Client: The target is the transcriptional regulator MraZ from Litoribacter, possibly just one domain. The site mixes acidic and basic side chains with hydrophobic patches, across loops and helices. How does an antibody Fv suit such varied chemistry?

The target sequence is: MANFLSTFECKLDAKGRLVLPAKFKAALPEVQGGELILNLDKSGCVEIHVANDYQRRIGAKISNLDEFDPKAKALRRVLMARVSEVELDSAGRMLVPKNVLVHAGIDREAVLVGVGRYIEMWSPERFKESQNSLSEEEEAELIAKYLSQ

The starting Fv, numbered sequentially along each chain, is: VH: DVQLQESGPSLVKPSQTLSLTCSVTGDSVAFGQWSWIRKFPGNRLEYMGYVFGEELTIYNPSLKSRISITRDTSKNQYYLDLNSVTTEDTATYYCANLFSYYWGQGTLVTVSA VL: DIVLTQSPATLSVTPGNSVSLSCRASQSVNSFLHWYQQKSHESPRLLIKAASDRASGIPSRFSGSGSGTDFTLSINSVETEDFGMYFCQQQGSAPYTFGGGTKLEIK

The predicted pose of the binder on its target:
């Protein structure tokens, strides 16, 4: 089970390819074929998941939506439209689809943040703003609420 | 130290193609998103579109059949072509990078017989 | 496309007073909204990026707030140099869009 930690600044080449940081590549399961899932998050970042882990945890839930309920069908469509598959090449690069770059507002640089089970990919400006989204007081309150010491 | 400068004709006849060049110094047009924006009489700004990398363009849907934005990395320039212009296309045209917030000075283009 | 509605279209103000300018988005742009000032015969000048982050060199009397769909630019103690056009611009979803503008003029 992958455990992604640390934050890396990455650059895209002119073709939109990004080298996955070595620490993240080393955290991939050995039997994983390098296949990754990109999910467009409403916060304006992109989530990068190990494909098999995504299918087991999230894909199964989507597959269990009631296929005869119009609202559930609409939800499945909305969620699946946000998902893309990519593969790492032999150099550890992935070609980031253009719609993914557009969604994240990525120009030529990205920040990749390991958040345990998956990686978040941000534009540098959006990442900076995400770090300022909580006041010191709000952060302390949420730590007390969720991380009971 | 990033500069953008528009160049091209100040007068274009109806039905012709408006062609503008943005010359960039201090940055490379090979990377990132490079935009065109225009300002109409009456101070309304309209985002026209951008070119991003080799193959991606995003255009304002109201212009999509008439607009083309391209680049030449060897000259470090990018271009606007707007086909079949009318007097309603009279505006000040800006090139800009909306990620570094650099704008050209703008160039007024008048469409008139 | 995301429509940005600015109000009011015109604000008349006596220097020294404070004003607030509104920008409302037709759908959420998170915090990815920018404020520009444009004076006659000049290029737009960035004031506030990402809803609330004041750009370098911008006086502290300018401030921005909001997220999602409702955004405000505040100018405390308006100075004569502040008169001109103000635009919001969203950069959360391509194609990017501008608001219709608010003209700030002397009363």
């Amino acid at each position: 089970m992958a455990n992604f930690l640390s934050t890396f600044e990455c650059k895209l080449d002119a073709k939109g390819r990004l080298v996955l940081p070595a620490k993240f590549k080393a955290a991939l399961p050995e039997v994983q074929g390098g296949e990754l899932i990109l999910n467009l998050d409403k916060s304006g970042c992109v989530e990068i998941h190990v494909a098999n882990d995504y299918q087991r945890r999230i894909g199964a839930k989507i597959s269990n939506l009631d296929e005869f309920d119009p609202k559930a069908k609409a939800l499945r469509r909305v969620l699946m439209a946000r998902v893309s598959e990519v593969e790492l090449d032999s150099a550890g690069r992935m070609l980031v689809p253009k719609n993914v770059l557009v969604h994240a507002g990525i120009d030529r640089e990205a920040v990749l943040v390991g958040v345990g089970r998956y990686i978040e990919m941000w534009s540098p400006e959006r990442f900076k703003e995400s770090q300022n989204s909580l006041s010191e007081e709000e952060e302390a309150e949420l730590i007390a609420k969720y991380l009971s010491q | 130290d990033v500069q953008l400068q528009e160049s091209g004709p100040s007068l274009v006849k109806p039905s012709q193609t408006l062609s503008l060049t943005c010359s960039v110094t201090g940055d490379s047009v090979a990377f990132g998103q490079w935009s065109w924006i225009r300002k109409f009489p009456g101070n309304r700004l309209e985002y026209m579109g951008y070119v991003f990398g080799e193959e991606l363009t995003i255009y304002n849907p109201s212009l999509k059949s008439r607009i083309s934005i391209t680049r030449d990395t060897s000259k470090n320039q990018y271009y606007l072509d707007l086909n079949s212009v009318t007097t309603e296309d009279t505006a000040t045209y800006y090139c800009a990078n909306l990620f570094s917030y650099y704008w050209g000075q703008g160039t007024l283009v008048t469409v008139s017989a | 496309d995301i429509v940005l509605t600015q109000s009011p279209a015109t604000l008349s103000v006596t220097p020294g007073n404070s004003v607030s300018l509104s920008c409302r988005a037709s759908q959420s742009v998170n915090s990815f909204l920018h404020w520009y000032q444009q004076k006659s015969h000049e290029s737009p000048r960035l004031l506030i990026k990402a809803a609330s982050d004041r750009a370098s060199g911008i006086p502290s009397r300018f401030s921005g707030s909001g997220s999602g769909t409702d955004f405000t630019l505040s100018i405390n103690s308006v100075e004569t140099e502040d008169f001109g056009m103000y635009f919001c611009q969203q950069q959360g979803s391509a194609p990017y869009t501008f608001g219709g503008g608010t003209k700030l003029e002397i009363k």

Consultant: We can follow that round by round, comparing each variant with the incumbent, the best design so far. All structures and binding outcomes here are computed predictions, not measurements. Binder residues carry a VH or VL label; the others are the target's.

Client: Round 1 is VH F31L/E54L with VL F32L/A50S. VH Phe31 lies against Asp13, Ala14 and Arg108, VH Glu54 has no steady partner, VL Phe32 rests on Arg126, and VL Ala50 on Glu129.

Consultant: Predicted affinity is far lower. No reliable pose emerges, so the cause is uncertain, though losing two aromatic rings may remove useful packing.

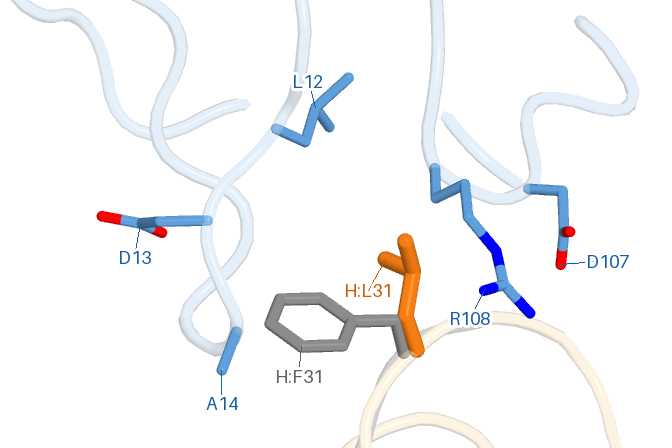
VH F31L overlaid on the earlier pose near Asp13, Ala14 and Arg108, with the old side chain gray, the new one orange and target residues blue. Here and below, any dashes link polar atoms that lie close in one sampled model; some don't hold up in repeat predictions, and the text doesn't count them.

Client: Round 2 tries VH G32Q with VL F32D/A50R/D53N. VH Gly32 grazes Asp107 and Arg108, VL Phe32 and Ala50 sit as before, and VL Asp53 is near the like-charged Glu129.

Consultant: The modelled interface deteriorates sharply, leaving no dependable pose. Any relief of charge repulsion is perhaps outweighed by crowding or the lost ring.

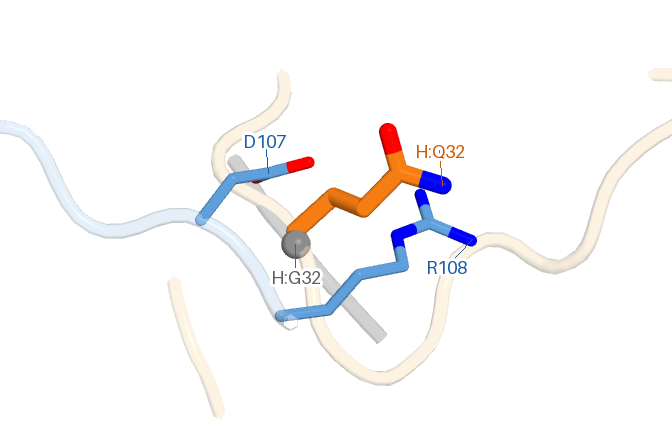
VH G32Q overlaid on the earlier pose beside Asp107 and Arg108.

Client: Round 3 pairs VH F31E with VL N30G. VH Phe31 covers Asp13, Ala14 and Arg108, while VL Asn30 hydrogen-bonds to the Lys42 backbone.

Consultant: This is predicted to weaken binding greatly. The pose is too uncertain to show which edit matters.

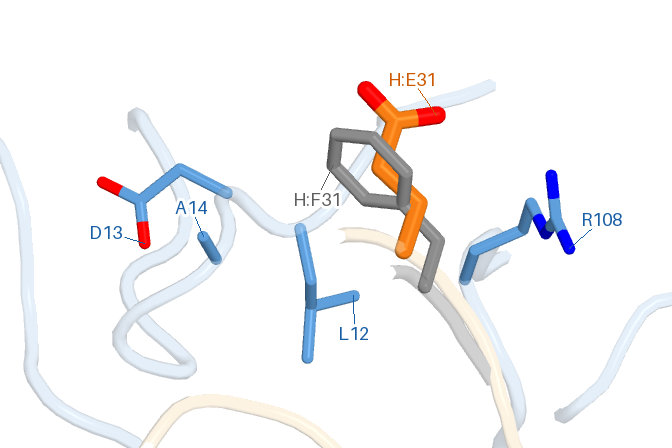
VH F31E with Leu12, Asp13, Ala14 and Arg108.

Client: What about round 4, VH D27E/F99S? VH Asp27 forms a salt bridge with Arg108, and VH Phe99 lies on Gly105 and Asp107.

Consultant: Predicted affinity falls steeply, again without a trustworthy pose. Serine probably cannot cover that loop as a ring does, and the longer acid may misplace the bridge.

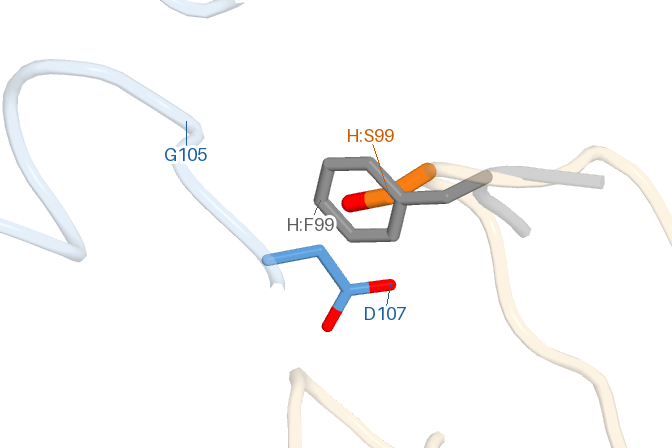
VH F99S beside Gly105 and Asp107.

Client: Round 5 combines VH F31S/Y50D/S100R with VL G92W. VH Phe31 has its original contacts, VH Tyr50 brushes Val102, VH Ser100 has no steady partner, and VL Gly92 skims His103 and Arg126.

Consultant: The modelled interface improves, making this the incumbent. VH Arg100 forms a salt bridge with Asp107 and packs against Arg108 despite their like charges. VL Trp92 covers Gly44 and Arg126, bonding to the latter through its backbone as VL Gln91 lets go. VH Ser31 makes only glancing contact and VH Asp50 nothing steady. The new bulky residues plausibly supply the gain, and the ring at VH 31 is evidently dispensable here.

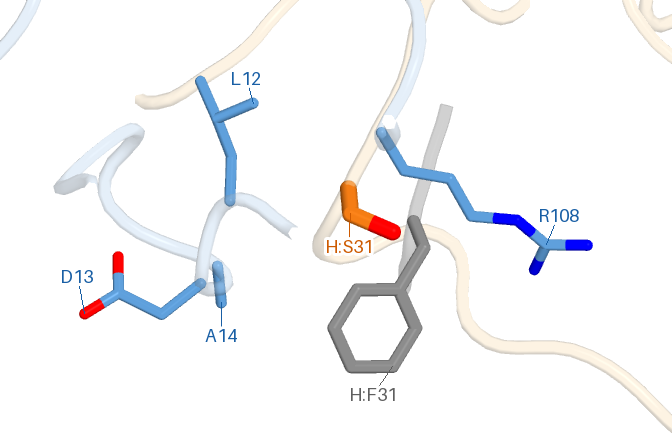
VH F31S with Leu12, Asp13, Ala14 and Arg108.

Client: Round 6 is VH S31D with VL N30R. VH Ser31 grazes Ala14 and Arg108, and VL Asn30 now has no steady contact.

Consultant: Predicted affinity is higher, and both edits carry forward. VH Asp31 rests on Ala14. VL Arg30 hydrogen-bonds to the Ser43 backbone and lies against Glu129, which VL Ser31 now bonds to as well. Arginine's reach and charge probably suit that acidic spot.

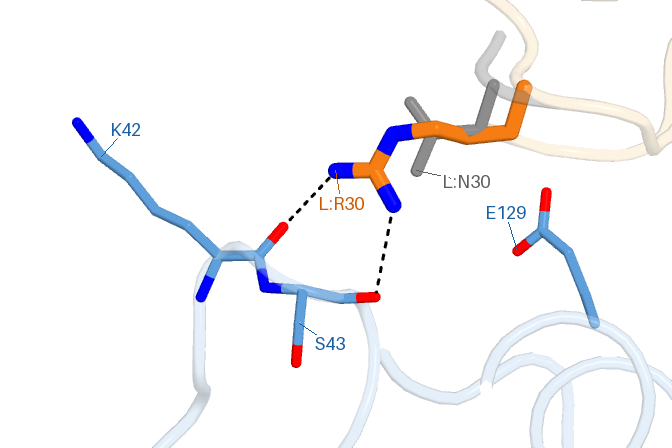
VL N30R with Lys42, Ser43 and Glu129.

Client: Round 7 brings VH E55G with VL S31M/W92L. VH Glu55 forms a salt bridge with Lys98, VL Ser31 hydrogen-bonds to Glu129, and VL Trp92 covers Gly44 and Arg126.

Consultant: Together they are predicted to weaken binding greatly. The bridge disappears, VL Met31 touches Glu129 without hydrogen bonds, and VL Leu92 keeps only the backbone bond to Arg126. Each loss could contribute.

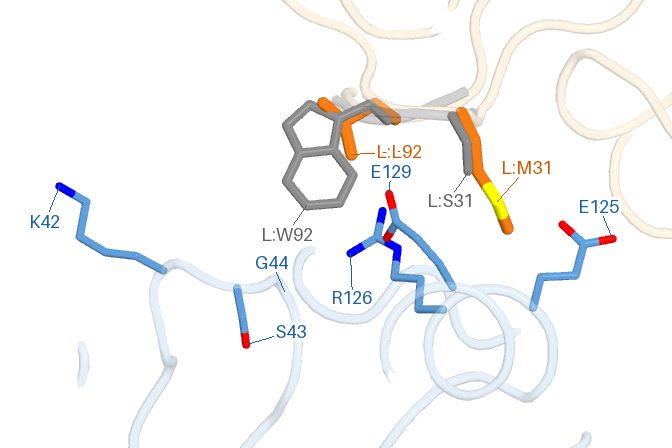
VL W92L and S31M with Gly44, Arg126 and Glu129.

Client: Round 8 has VH R100Y with VL S31K, replacing the arginine that bridges to Asp107 and the serine bonded to Glu129.

Consultant: Predicted affinity is much lower. VH Tyr100 still packs on Arg108 but cannot form the salt bridge, and VL Lys31 merely leans on Glu129. Packing seems a poor substitute for those polar bonds.

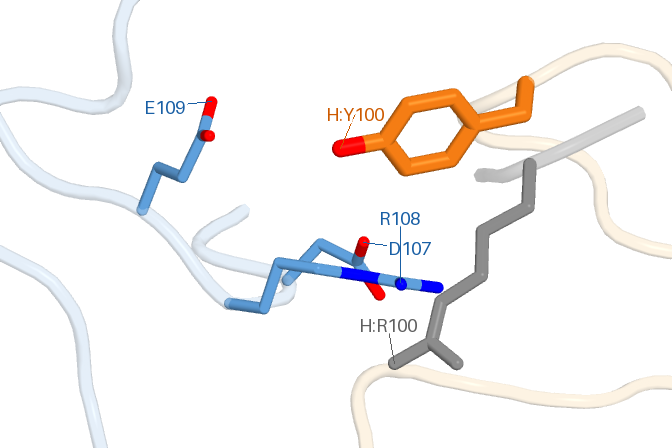
VH R100Y with Asp107, Arg108 and Glu109.

Client: And round 9, VH Q33L/R100K? VH Gln33 just reaches Val102, while VH Arg100 engages Asp107 and Arg108.

Consultant: The modelled interface deteriorates badly, with no credible pose. Lysine keeps the charge but lacks arginine's flat guanidinium group, which may matter, although the leucine could also be responsible.

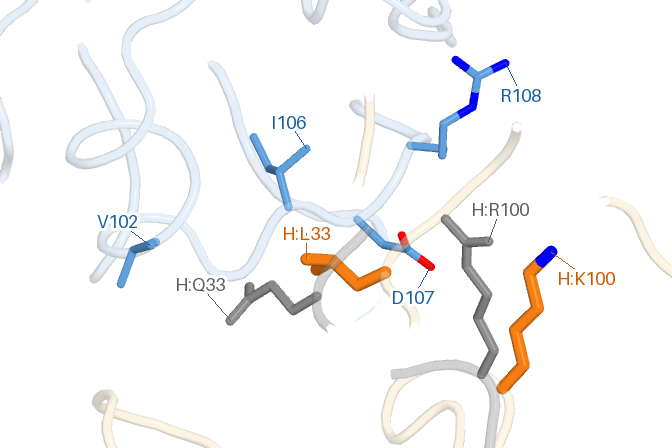
VH Q33L/R100K with Val102, Ile106, Asp107 and Arg108.

Client: Round 10 joins VH R100K to VL S31Q, changing the partners of Asp107 and Glu129.

Consultant: Predicted affinity drops a long way, and the pose is unresolved. Keeping charge and polarity is apparently insufficient, perhaps because these bonds need a particular geometry.

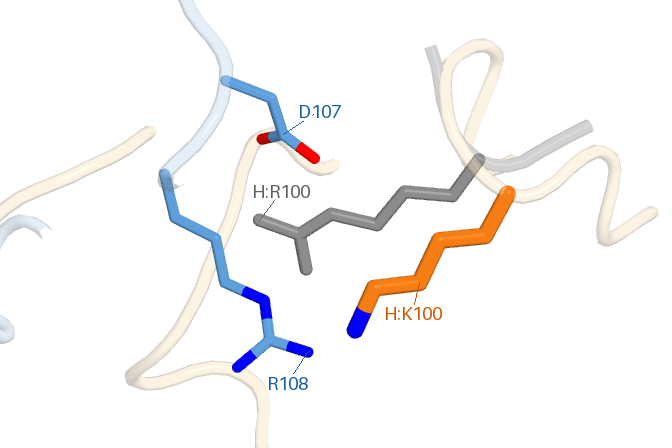
VH R100K beside Asp107 and Arg108.

Client: Round 11 is VH Q33R with VL A94W. Both old residues make only light contact with Val102.

Consultant: The pair is predicted to strengthen binding and joins the incumbent. VH Arg33 hydrogen-bonds to the backbones of Leu101 and Ile106 and engages Asp107, while VL Trp94 packs on Val102. Elsewhere, VH Phe52 trades Lys98 for Leu12 and Gly16, and VH Asp31 bridges to Lys11. The larger side chains likely fill underused space.

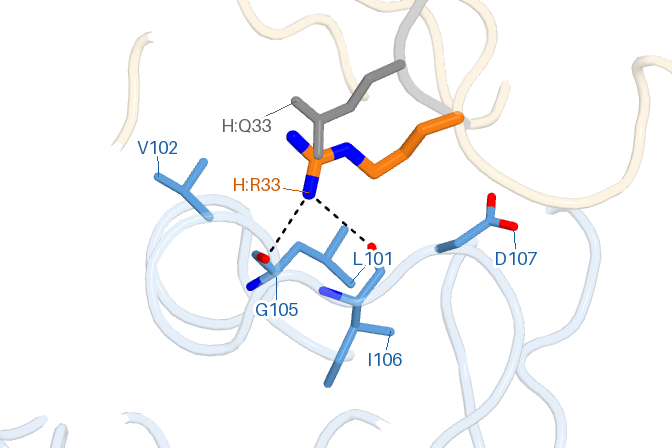
VH Q33R with Leu101, Val102, Ile106 and Asp107.

Client: Round 12 tries VH D31S/G53S/L56I. VH Asp31 has that bridge to Lys11, VH Gly53 skims Ala14, and VH Leu56 rests on Lys98.

Consultant: Predicted affinity rises, so this becomes the incumbent. VH Ile56 touches both Lys98 and Leu101, while the new serines only graze Arg108 and Ala14. Better hydrophobic fit may outweigh the lost bridge, but no edit is isolated.

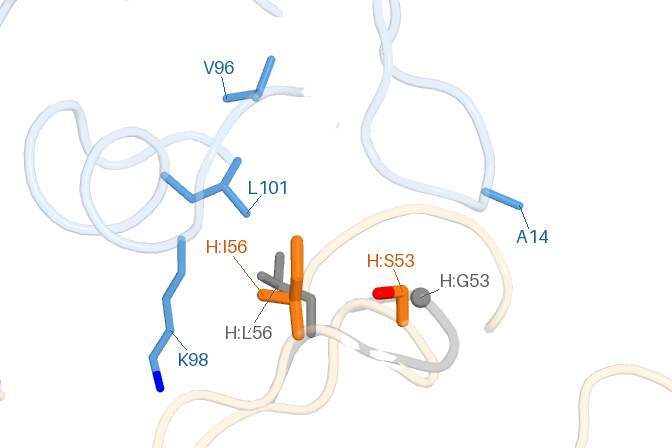
VH L56I/G53S with Ala14, Val96, Lys98 and Leu101.

Client: Round 13 puts VH R100K with VL S31D. The arginine still bridges to Asp107, and the serine bonds to Glu129.

Consultant: The modelled interface deteriorates. VH Lys100 hardly reaches Asp107, VL Asp31 faces Glu129 with a like charge, and VH Asp27 loses its bridge to Arg108. Repulsion and weaker anchoring probably combine.

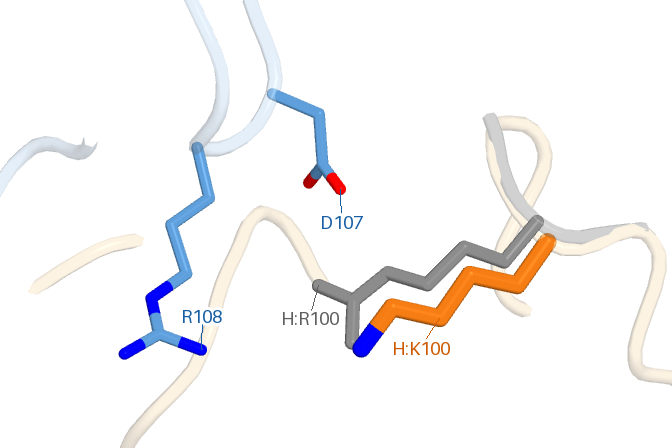
VH R100K beside Asp107 and Arg108.

Client: Round 14 is VL F32E/W92L/Y96R. VL Phe32 spans Glu125, Arg126 and Glu129, VL Trp92 covers Gly44 and Arg126, and VL Tyr96 brushes Val102 and Gly105.

Consultant: Predicted affinity is lower. VL Glu32 gains a salt bridge to Arg126, but VL Leu92 loses the packing, VL Arg96 finds no steady partner, and VL Arg30 and Ser31 release Glu129. The bridge seemingly cannot repay those losses.

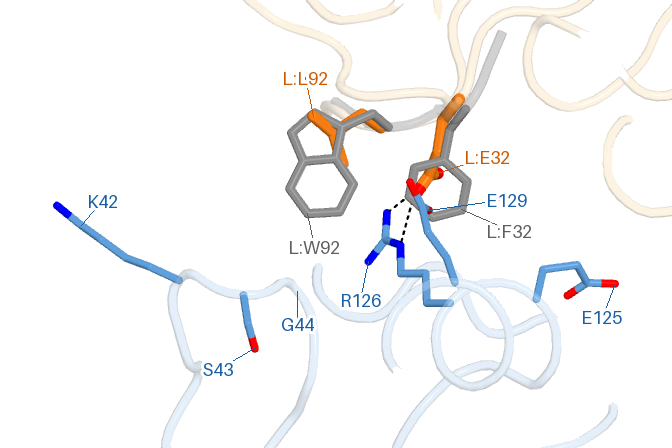
VL F32E/W92L with Gly44, Glu125, Arg126 and Glu129.

Client: Round 15 offers VH N97Y with VL W92Q. VH Asn97 lightly touches Asp107, and VL Trp92 sits on Gly44 and Arg126.

Consultant: These are predicted to weaken binding. VH Tyr97 packs against and hydrogen-bonds to Asp107 and Arg108, yet the bridges from VH Arg100 to Asp107 and VL Asp53 to Lys128 vanish. VL Gln92 retains just the backbone bond. The new contacts may come at the expense of better ones.

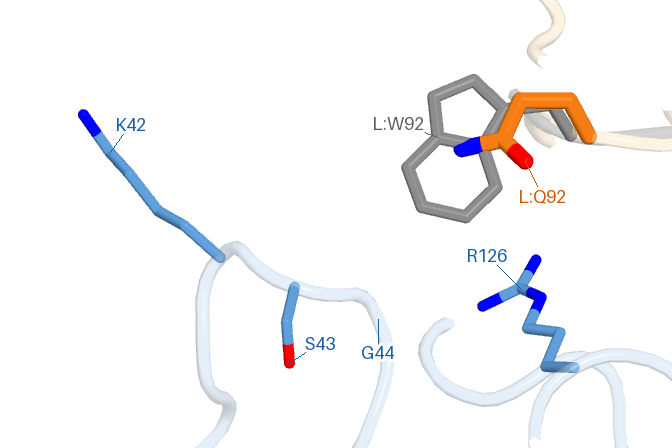
VL W92Q with Lys42, Ser43, Gly44 and Arg126.

Client: Round 16 is VH R33F with VL W92D. VH Arg33 bonds to the Leu101 and Ile106 backbones and engages Asp107; VL Trp92 covers Gly44 and Arg126.

Consultant: Predicted affinity is far lower. VH Phe33 packs on Leu101 but cannot donate arginine's side-chain hydrogen bonds. VL Asp92 keeps its backbone bond without forming a salt bridge to Arg126. Both substitutions probably cost something.

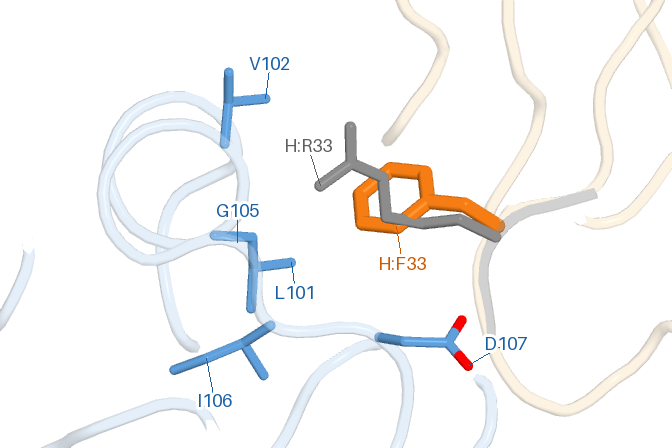
VH R33F with Leu101, Gly105, Ile106 and Asp107.

Client: Which design is best overall?

Consultant: The round 12 incumbent, carrying VH F31S/Q33R/Y50D/G53S/L56I/S100R and VL N30R/G92W/A94W. Its predicted affinity is far higher than the start's, and its interface is modelled with confidence.

Its sequence is: VH: DVQLQESGPSLVKPSQTLSLTCSVTGDSVASGRWSWIRKFPGNRLEYMGDVFSEEITIYNPSLKSRISITRDTSKNQYYLDLNSVTTEDTATYYCANLFRYYWGQGTLVTVSA VL: DIVLTQSPATLSVTPGNSVSLSCRASQSVRSFLHWYQQKSHESPRLLIKAASDRASGIPSRFSGSGSGTDFTLSINSVETEDFGMYFCQQQWSWPYTFGGGTKLEIK

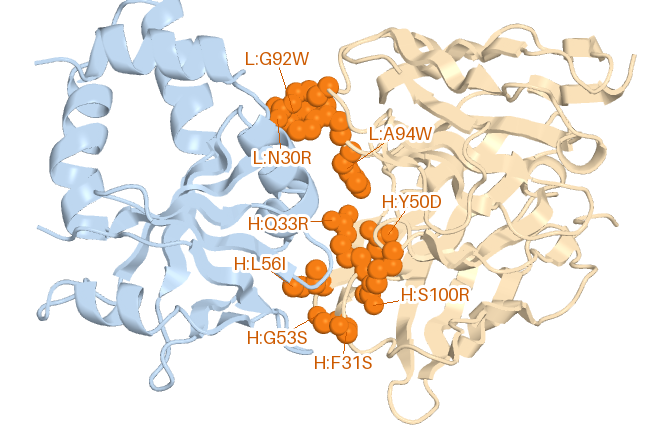
The final complex, with the target pale blue, the binder pale orange and side chains changed from the start as orange spheres.

Client: So what does this target want from a binder?

Consultant: Edits always come in groups, so individual roles are inferred. Around Asp107 and Arg108, the predictions favor arginines at VH 33 and 100, supported by VH Asp27 and Phe99. Along Lys98, Leu101 and Val102, they favor hydrophobic side chains: VH Phe52, Ile56 and Ile58, and VL Trp94. Arg126 suits aromatic cover from VL Phe32 and Trp92, while Glu129 suits VL Arg30 and the small hydroxyl of VL Ser31. VH 31 accepts serine or aspartate.

The predictions argue against lysine or tyrosine at VH 100, nonpolar residues at VH 33, larger or acidic residues at VL 31, and trading the rings at VL 32 and 92 for smaller side chains, even acids that could pair with Arg126.